# Mutating a nanobody against bacterial cytidine deaminase

Target, bacterial cytidine deaminase: MTDFDKQALLDAASAARGSAYAPYSKFRVGAALLARDGRVFLGANVENAAYGSTICAERVALPAAVVAGARDFVALAVVGDGDGPVTPCGACRQVLFEFCPQLIVLAGGADGSSRRYLLGADLLPDGFGPIRLNEGQ

Starting nanobody, numbered sequentially along its chain: EVQLVESGGGVVQPGGSLRLSCAASGFTFGGYAMYWYRQAAGIERELIASITGAGITHYVDSVKGRFTISRDNSENTMYLQMNSLRAEDTGLYYCATFAAVDDSVKMVWGQGTLVTVSS

Modelled complex:
């Protein structure tokens, strides 16, 4: 596993909240996705009046990384406006799992609190991805 | 081999302006997000601004509207324009980026440039 500066990644995610479009919930979330080559891809939630069309911060960051040619990820920081850690929603867990089941997830709050998770082991146990798809064939 | 060198610090009066520069070498600058941190005496470094490789900027609330981060990828240089400076802006200013170092991905720092805001 690659070592990295956890607080620096949380700081980057926290600052990215400033770019959120969250007029309905008033709850901003920022994300910082770290690739193994050192690039960081930022995201913030983009809400929609049709709430089901809202795009989470993680789902802004990950596609941006993929389009830029990054496929090998180390960690994701996600920081929300409230007190206490904010974890990815289920859809975001699945989207991240596609690329990195071993992803380190740092969940942070505006109060400076944080908690560390492993995506596959802690947030999406027995997750479905390319390996399980091939096994089911 | 990643190196970051800050410059442009100095002494200014409250309400004044300074422009900091961060010269980068040893990596493909244009693909990397860049960060400005500051450190007041006796306090941990704090992130104040960031800019993506594509030029998208983010600021903490305490500097938003007063500071502007920018980059010139052809010169491998990031800038911080600081306006309406206040006494609490006094500190060492560092530029930083994440880089692969040996088997790790670490935040790489410059040496810092001192900004003093005093009347």
């Amino acid at each position: 596993m690659t070592d990295f500066d956890k607080q620096a990644l949380l700081d980057a995610a926290s600052a990215a909240r400033g770019s959120a479009y969250a007029p309905y919930s008033k709850f901003r979330v920022g994300a910082a996705l770290l690739a193994r080559d050192g690039r960081v891809f930022l995201g913030a939630n983009v809400e929609n009046a049709a709430y089901g069309s809202t795009i989470c911060a993680e789902r802004v960051a990950l596609p941006a990384a993929v389009v830029a040619g990054a496929r090998d990820f180390v960690a994701l920081a996600v920081v929300g406006d409230g007190d206490g850690p904010v974890t990815p929603c289920g859809a975001c867990r699945q989207v991240l799992f596609e690329f990195c089941p071993q992803l380190i997830v740092l969940a942070g709050g505006a109060d400076g609190s944080s908690r560390r998770y492993l995506l596959g082991a802690d947030l999406l146990p027995d997750g479905f991805g390319p390996i399980r798809l091939n096994e089911g064939q | 081999e990643v190196q970051l060198v800050e410059s442009g610090g100095g002494v200014v009066q409250p309400g004044g302006s300074l422009r900091l520069s961060c010269a980068a070498s040893g990596f493909t600058f244009g693909g990397y997000a860049m960060y400005w941190y500051r450190q007041a005496a006796g306090i941990e470094r704090e992130l104040i601004a960031s800019i993506t490789g594509a030029g998208i900027t983010h600021y903490v609330d305490s500097v938003k509207g007063r500071f502007t981060i920018s980059r010139d990828n052809s010169e491998n240089t990031m800038y911080l324009q600081m306006n309406s400076l206040r006494a609490e802006d006094t500190g060492l200013y560092y530029c930083a980026t994440f880089a692969a170092v040996d088997d790790s991905v670490k935040m790489v720092w410059g040496q810092g440039t001192l900004v003093t805001v005093s009347s």

All structures and changes in binding described here were predicted by computation, and none was measured.

## 1. A100R/V105I/M107A

The A100R/V105I/M107A mutant was a poorer predicted binder than its parent, the starting nanobody. In the parent's CDR3, Val105 rested against target Thr2, Leu34 and Arg36 and shared a backbone hydrogen bond with target Asp3. Binder Met107 lay on target Asp5 and Ala8, while binder Ala100 only grazed the surface. Alanine may have been too short to replace methionine, but the mutant could not be placed reliably, so its contacts were unknown.

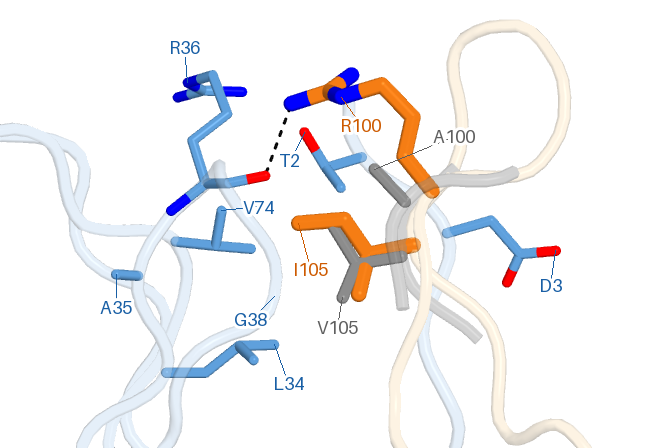
V105I and A100R, with old side chains in gray, new ones in orange, and target residues including Thr2, Leu34 and Arg36 in blue. Only one of the repeated predictions is pictured each time, with dashes for its possible hydrogen bonds; the description keeps to bonds found in a majority of the models.

## 2. Y32T/A99N/D103S

Y32T/A99N/D103S gave a poorer predicted binder. The parent's Tyr32, in CDR1, hydrogen-bonded to the backbone of target Asp37 and lay across the neighboring Gly38 and Arg39. Ala99 and Asp103, in CDR3, made only marginal contact. No dependable complex emerged for the mutant, though threonine probably lacked the reach and flat face of tyrosine.

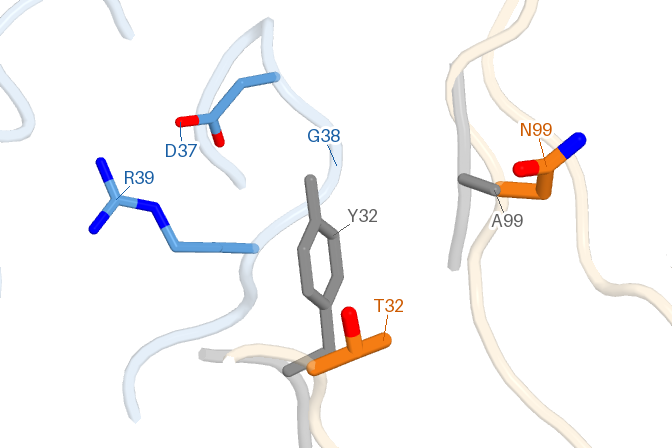
Y32T and A99N beside target Asp37, Gly38 and Arg39.

## 3. F98R/V105Q/M107R

With F98R/V105Q/M107R, the nanobody became a poorer predicted binder. Phe98 in the parent's CDR3 covered a nonpolar patch formed by target Ala8, Leu9, Leu34, Gly38 and Val40, with binder Val105 and Met107 packed alongside. The mutant's position was uncertain, but charged and polar groups are costly to remove from water and would be expected to suit this patch badly.

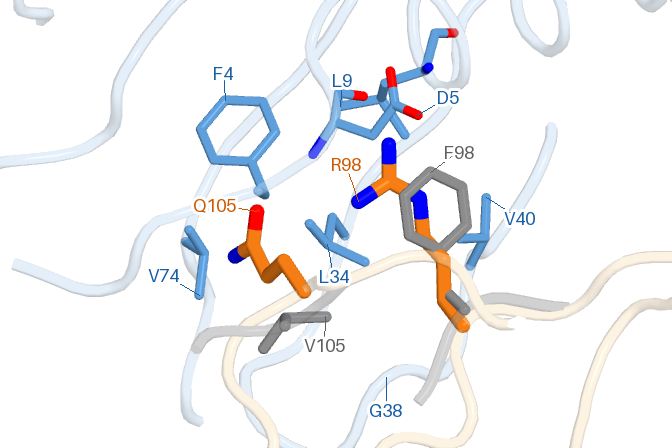
V105Q and F98R overlaid on the parent's pose, near target Phe4, Leu9, Leu34 and Val40.

## 4. Y32E/Y35T/F98N

A poorer predicted binder came from Y32E/Y35T/F98N. Each mutation removed an aromatic ring from the binder: Tyr32 from target Gly38 and Arg39, CDR1 Tyr35 from target Ala12, and Phe98 from the nonpolar patch. Smaller, polar replacements plausibly covered less of this surface, although the modelled complex was too uncertain to show it.

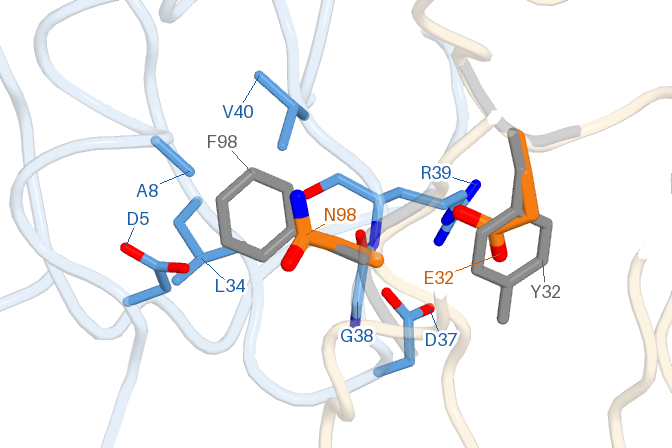
F98N and Y32E overlaid on the parent's pose, with target Leu34, Asp37, Arg39 and Val40.

## 5. Y32N/T57H/S104Y

Y32N/T57H/S104Y made the nanobody a poorer predicted binder. In the parent, CDR2 Thr57 brushed target Ser19, and CDR3 Ser104 sat against target Asp3. Losing the ring and hydroxyl of binder Tyr32 may have mattered, as may the extra bulk at binder position 104. Without a trustworthy structure, neither explanation could be checked.

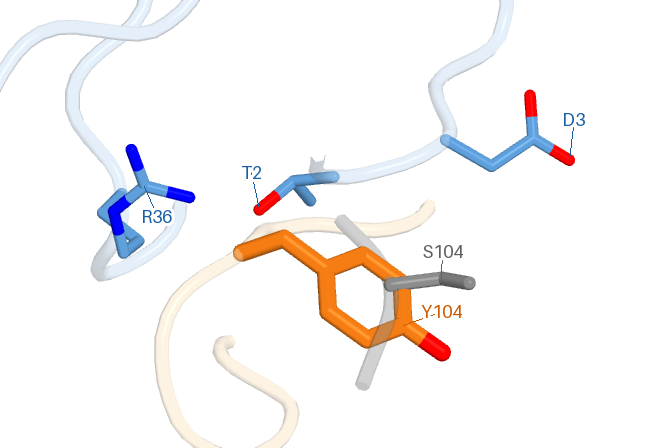
S104Y overlaid on the parent's pose, next to target Thr2, Asp3 and Arg36.

## 6. F98L/D103N/V105L

The CDR3 mutant F98L/D103N/V105L was a poorer predicted binder. The parent's Asp103 only skimmed target Thr2 and Asp3, whereas its Phe98 and Val105 both pressed on target Leu34. Leucine kept both of those binder positions hydrophobic, which hinted that shape mattered too. The mutant had no well-defined placement from which to confirm this.

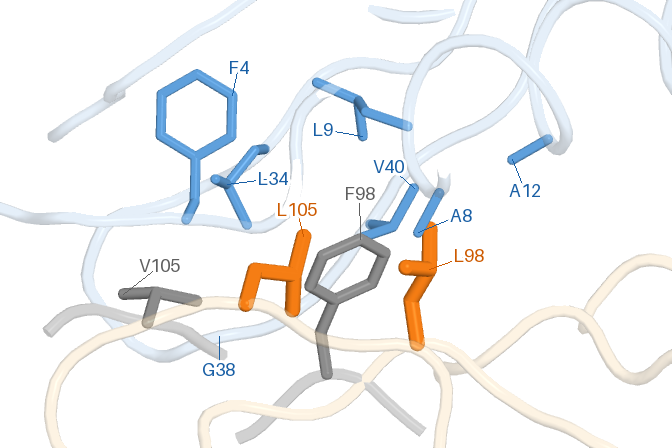
V105L and F98L among target Phe4, Leu9, Leu34 and Val40.

## 7. T52R/F98Y/V105L

Combining T52R/F98Y/V105L produced a poorer predicted binder. The parent's Thr52, in CDR2, met target Leu42, an unpromising partner for a long, charged arginine. Tyrosine at binder position 98 may have brought a hydroxyl onto the nonpolar patch, and leucine changed the branching at 105. These remained possibilities, since the new contacts were unresolved.

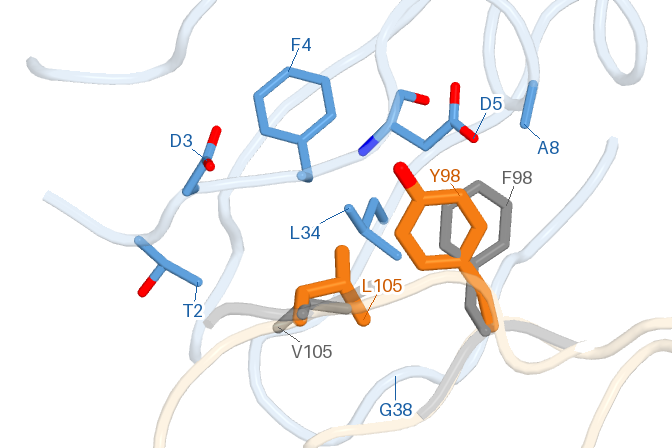
V105L and F98Y overlaid on the parent's pose, near target Asp3, Phe4, Ala8 and Leu34.

## 8. Y35W/Y59F/V105I

The Y35W/Y59F/V105I mutant was a far better predicted binder and became the parent. In CDR1, Trp35 kept tyrosine's contact with target Ala12, and its larger ring also reached target Val40. In CDR3, Ile105 retained valine's contacts while adding packing against target Phe4 and a backbone hydrogen bond to target Asp5. Isoleucine is β-branched like valine but one carbon larger, so it may have filled more space while supporting an extended backbone. In CDR2, Phe59 grazed target Ala15 and Gly18, where tyrosine had made no lasting contact.

The binder's framework also gained contacts: Leu47 met target Ala15, Asp61 formed a salt bridge with target Arg28, and Lys64 hydrogen-bonded to the backbone of target Gly18. Binder Met107 left target Asp5. No single mutation could be credited, and V105I had also been part of the poorer predicted binder in mutant 1.

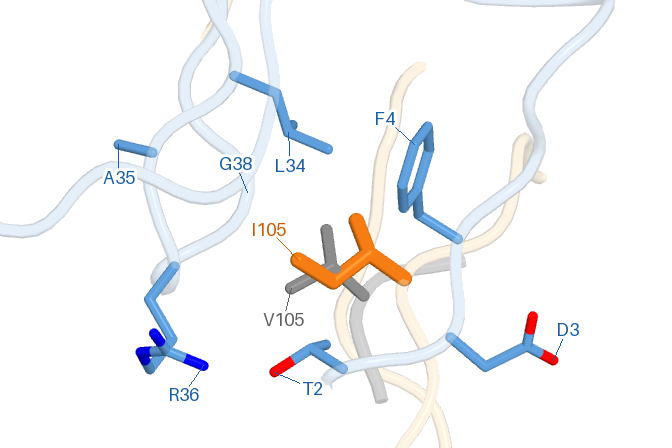
V105I with target Thr2, Asp3, Phe4, Leu34 and Arg36.

## 9. G31D/Y32Q/F59T

G31D/Y32Q/F59T yielded a much poorer predicted binder than the new parent. In CDR1, Asp31 settled against target Arg39, which glycine had hardly reached. Binder Gln32 still touched that arginine but lost tyrosine's hydrogen bond and its packing on target Asp37 and Gly38. Binder Thr59 made no persistent contact, and binder Leu47 parted from target Ala15. The losses apparently outweighed the gain.

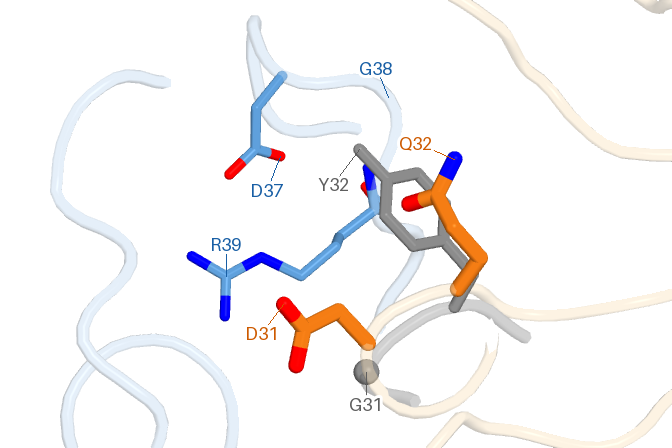
Y32Q and G31D facing target Asp37, Gly38 and Arg39.

## 10. G31W/W35Y/T52L

With G31W/W35Y/T52L, the nanobody was a far poorer predicted binder. Its placement was unreliable, but returning binder Trp35 to tyrosine probably gave up the reach to target Val40. The other mutations added bulk near target Arg39 and Leu42 and could also have contributed.

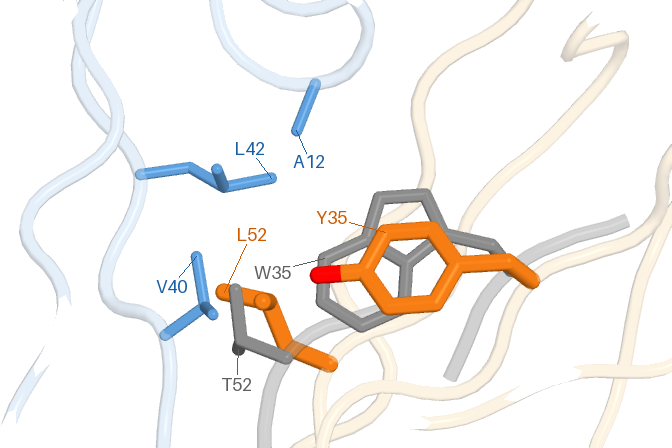
W35Y and T52L alongside target Ala12, Val40 and Leu42.

## 11. G30R/G31L/G53D

G30R/G31L/G53D gave a better predicted binder, which was carried forward as the parent. In CDR1, Arg30 made no stable contact and Leu31 only brushed target Arg39, just like the glycines they replaced. In CDR2, Asp53 gained a faint contact with target Phe41 and Ala68. These contacts did little to explain the result. Replacing flexible glycines might have steadied the loops.

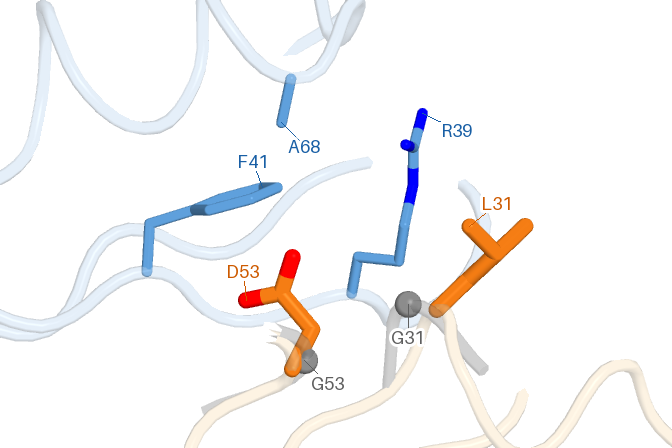
G31L and G53D near target Arg39, Phe41 and Ala68.

## 12. W35Y/D53G/F59Y

W35Y/D53G/F59Y resulted in a much poorer predicted binder. Each mutation restored a starting residue. Binder Tyr35 held target Ala12 but lost target Val40, and binder Gly53 lost the light touch on target Phe41 and Ala68. Binder Tyr59 grazed the same residues as phenylalanine. The shorter reach at position 35 was the clearest structural change, although its effect was not isolated.

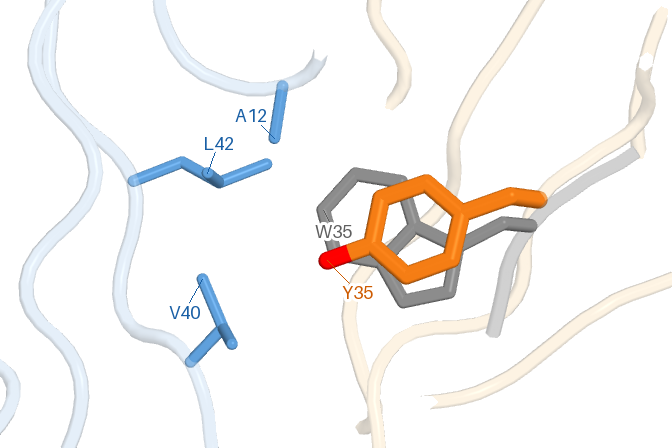
W35Y with target Ala12, Val40 and Leu42.

## 13. L31N/W35Y/F98L

The L31N/W35Y/F98L mutant was a far poorer predicted binder. The parent's Leu31 was peripheral, but its Trp35 and Phe98 both rested on target Val40. Shrinking them together probably left the nonpolar patch less well covered, though no convincing arrangement of the complex was found.

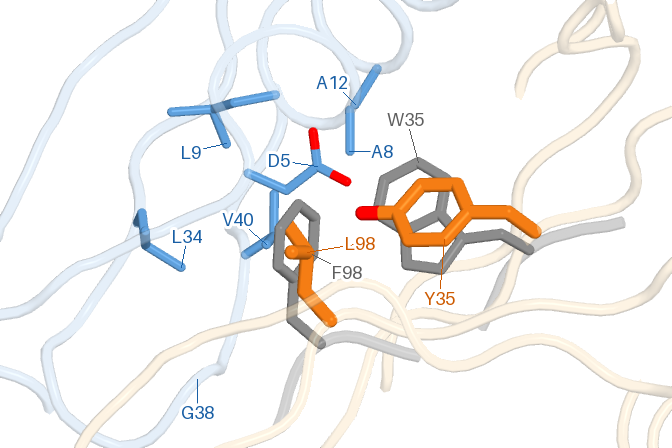
F98L and W35Y over target Ala8, Leu9, Ala12, Leu34 and Val40.

## 14. D53Y/D103Y/I105T

D53Y/D103Y/I105T made a much poorer predicted binder. Two lightly engaged binder aspartates became bulky tyrosines. Threonine preserved the β-branch of binder Ile105 but offered a smaller, more polar side chain where the parent met target Phe4 and Leu34. Branching alone may have been insufficient, but the mutant's contacts could not be established.

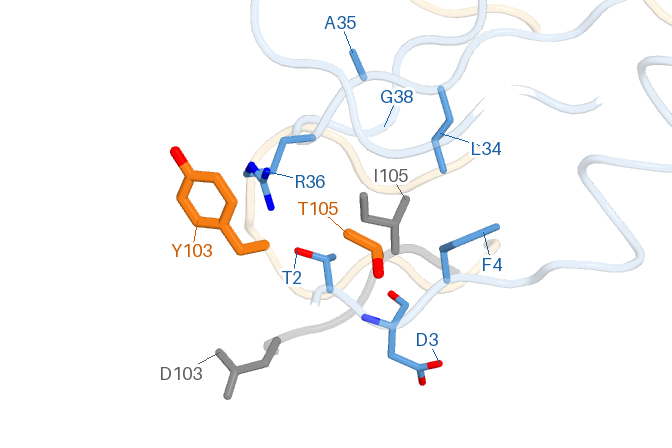
I105T and D103Y overlaid on the parent's pose, beside target Thr2, Asp3, Phe4 and Leu34.

## 15. W35V/T52L/M107R

After W35V/T52L/M107R, the nanobody was a far poorer predicted binder. Valine was probably too short to span target Ala12 and Val40 as tryptophan had, and leucine enlarged the side chain facing target Leu42. Arginine introduced a charge where binder Met107 had lain on target Ala8. The complex was too poorly defined to distinguish these effects.

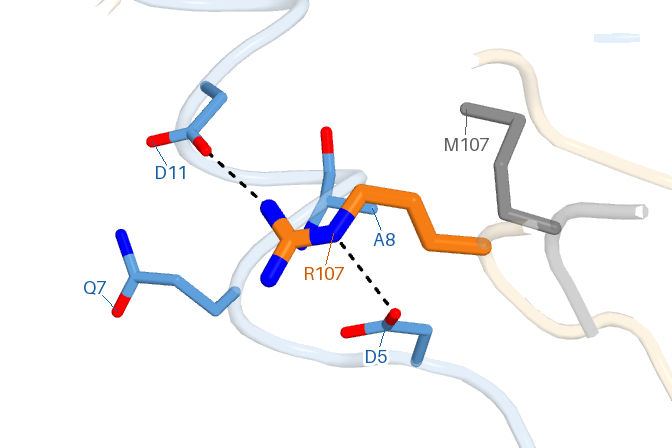
M107R near target Asp5, Gln7, Ala8 and Asp11.

## 16. W35Y/I105V/M107A

A much poorer predicted binder resulted from W35Y/I105V/M107A. Binder Tyr35 again fell short of target Val40. Binder Val105 lost the packing on target Phe4 and Arg36 and the backbone hydrogen bond to target Asp5. Binder Ala107 touched target Asp5 instead of Ala8, and binder Tyr32 no longer packed against target Asp37. Several gains of mutant 8 were thus undone, consistent with a benefit from the larger side chains.

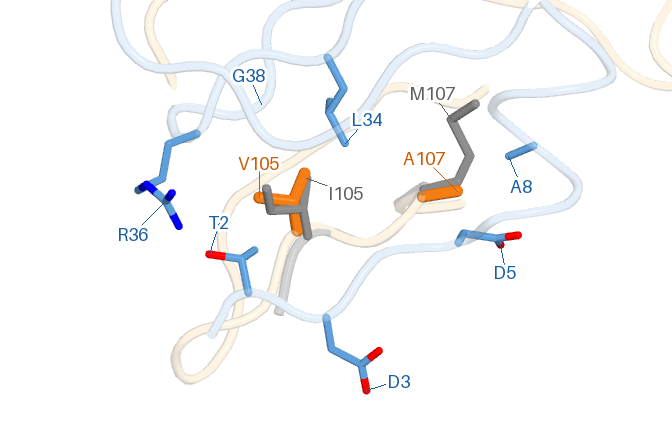
I105V and M107A with target Thr2, Asp3, Asp5, Ala8 and Leu34.

## 17. T52L/H58L/F98V

T52L/H58L/F98V produced a far poorer predicted binder. In the parent's CDR2, Thr52 and His58 shared target Leu42, and the histidine also touched target Ala16 and hydrogen-bonded to target Ser19. A leucine side chain could not supply that bond, and valine would cover less than binder Phe98. Either loss was a plausible cause, although the mutant's binding geometry remained uncertain.

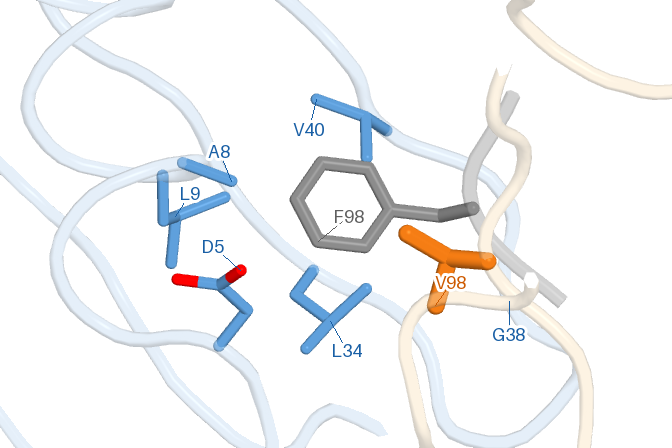
F98V among target Ala8, Leu9, Leu34, Gly38 and Val40.

## The best design and what the predictions favored

Mutant 11 was the best design, a far better predicted binder than the starting nanobody. It carried Y35W/Y59F/V105I together with G30R/G31L/G53D, and its interface was modelled with moderate confidence.

Final sequence: EVQLVESGGGVVQPGGSLRLSCAASGFTFRLYAMWWYRQAAGIERELIASITDAGITHFVDSVKGRFTISRDNSENTMYLQMNSLRAEDTGLYYCATFAAVDDSIKMVWGQGTLVTVSS

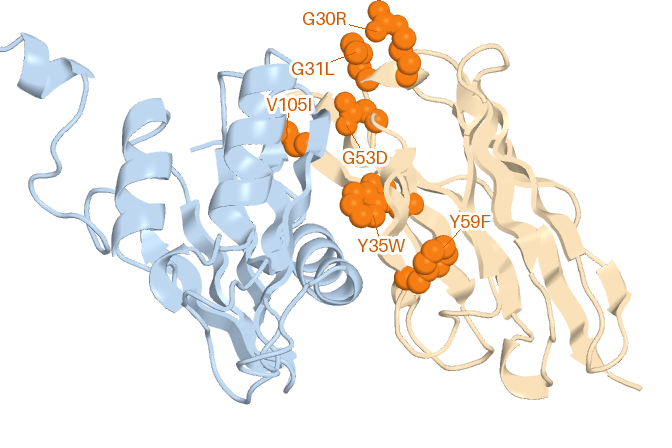
The whole final complex, with the target in pale blue, the binder in pale orange, and side chains that differ from the start as orange spheres.

The predictions favored large hydrophobic side chains over the target's nonpolar helix and strand surface. On the binder, that meant phenylalanine at 98 on the patch around target Leu34, tryptophan at 35 spanning target Ala12 and Val40, and isoleucine at 105, reaching target Phe4 while its backbone paired with the target's N-terminal segment.

Around this core, they favored rings that could both pack and hydrogen-bond: binder Tyr32 at the backbone of target Asp37, and binder His58 at target Ser19. The best design also kept a small Thr52 against target Leu42 and a flexible, nonpolar Met107 against target Ala8. Its framework Asp61 and Lys64 supplied polar contacts but were never mutated.

The predictions argued against shrinking the core side chains, making them polar or charged, removing the ring at binder position 32, or enlarging position 52. Even conservative swaps, such as leucine at 98 or 105 and tyrosine at 98, appeared only in poorer predicted binders. Because every mutant combined several mutations, each of these preferences was an inference from recurring patterns.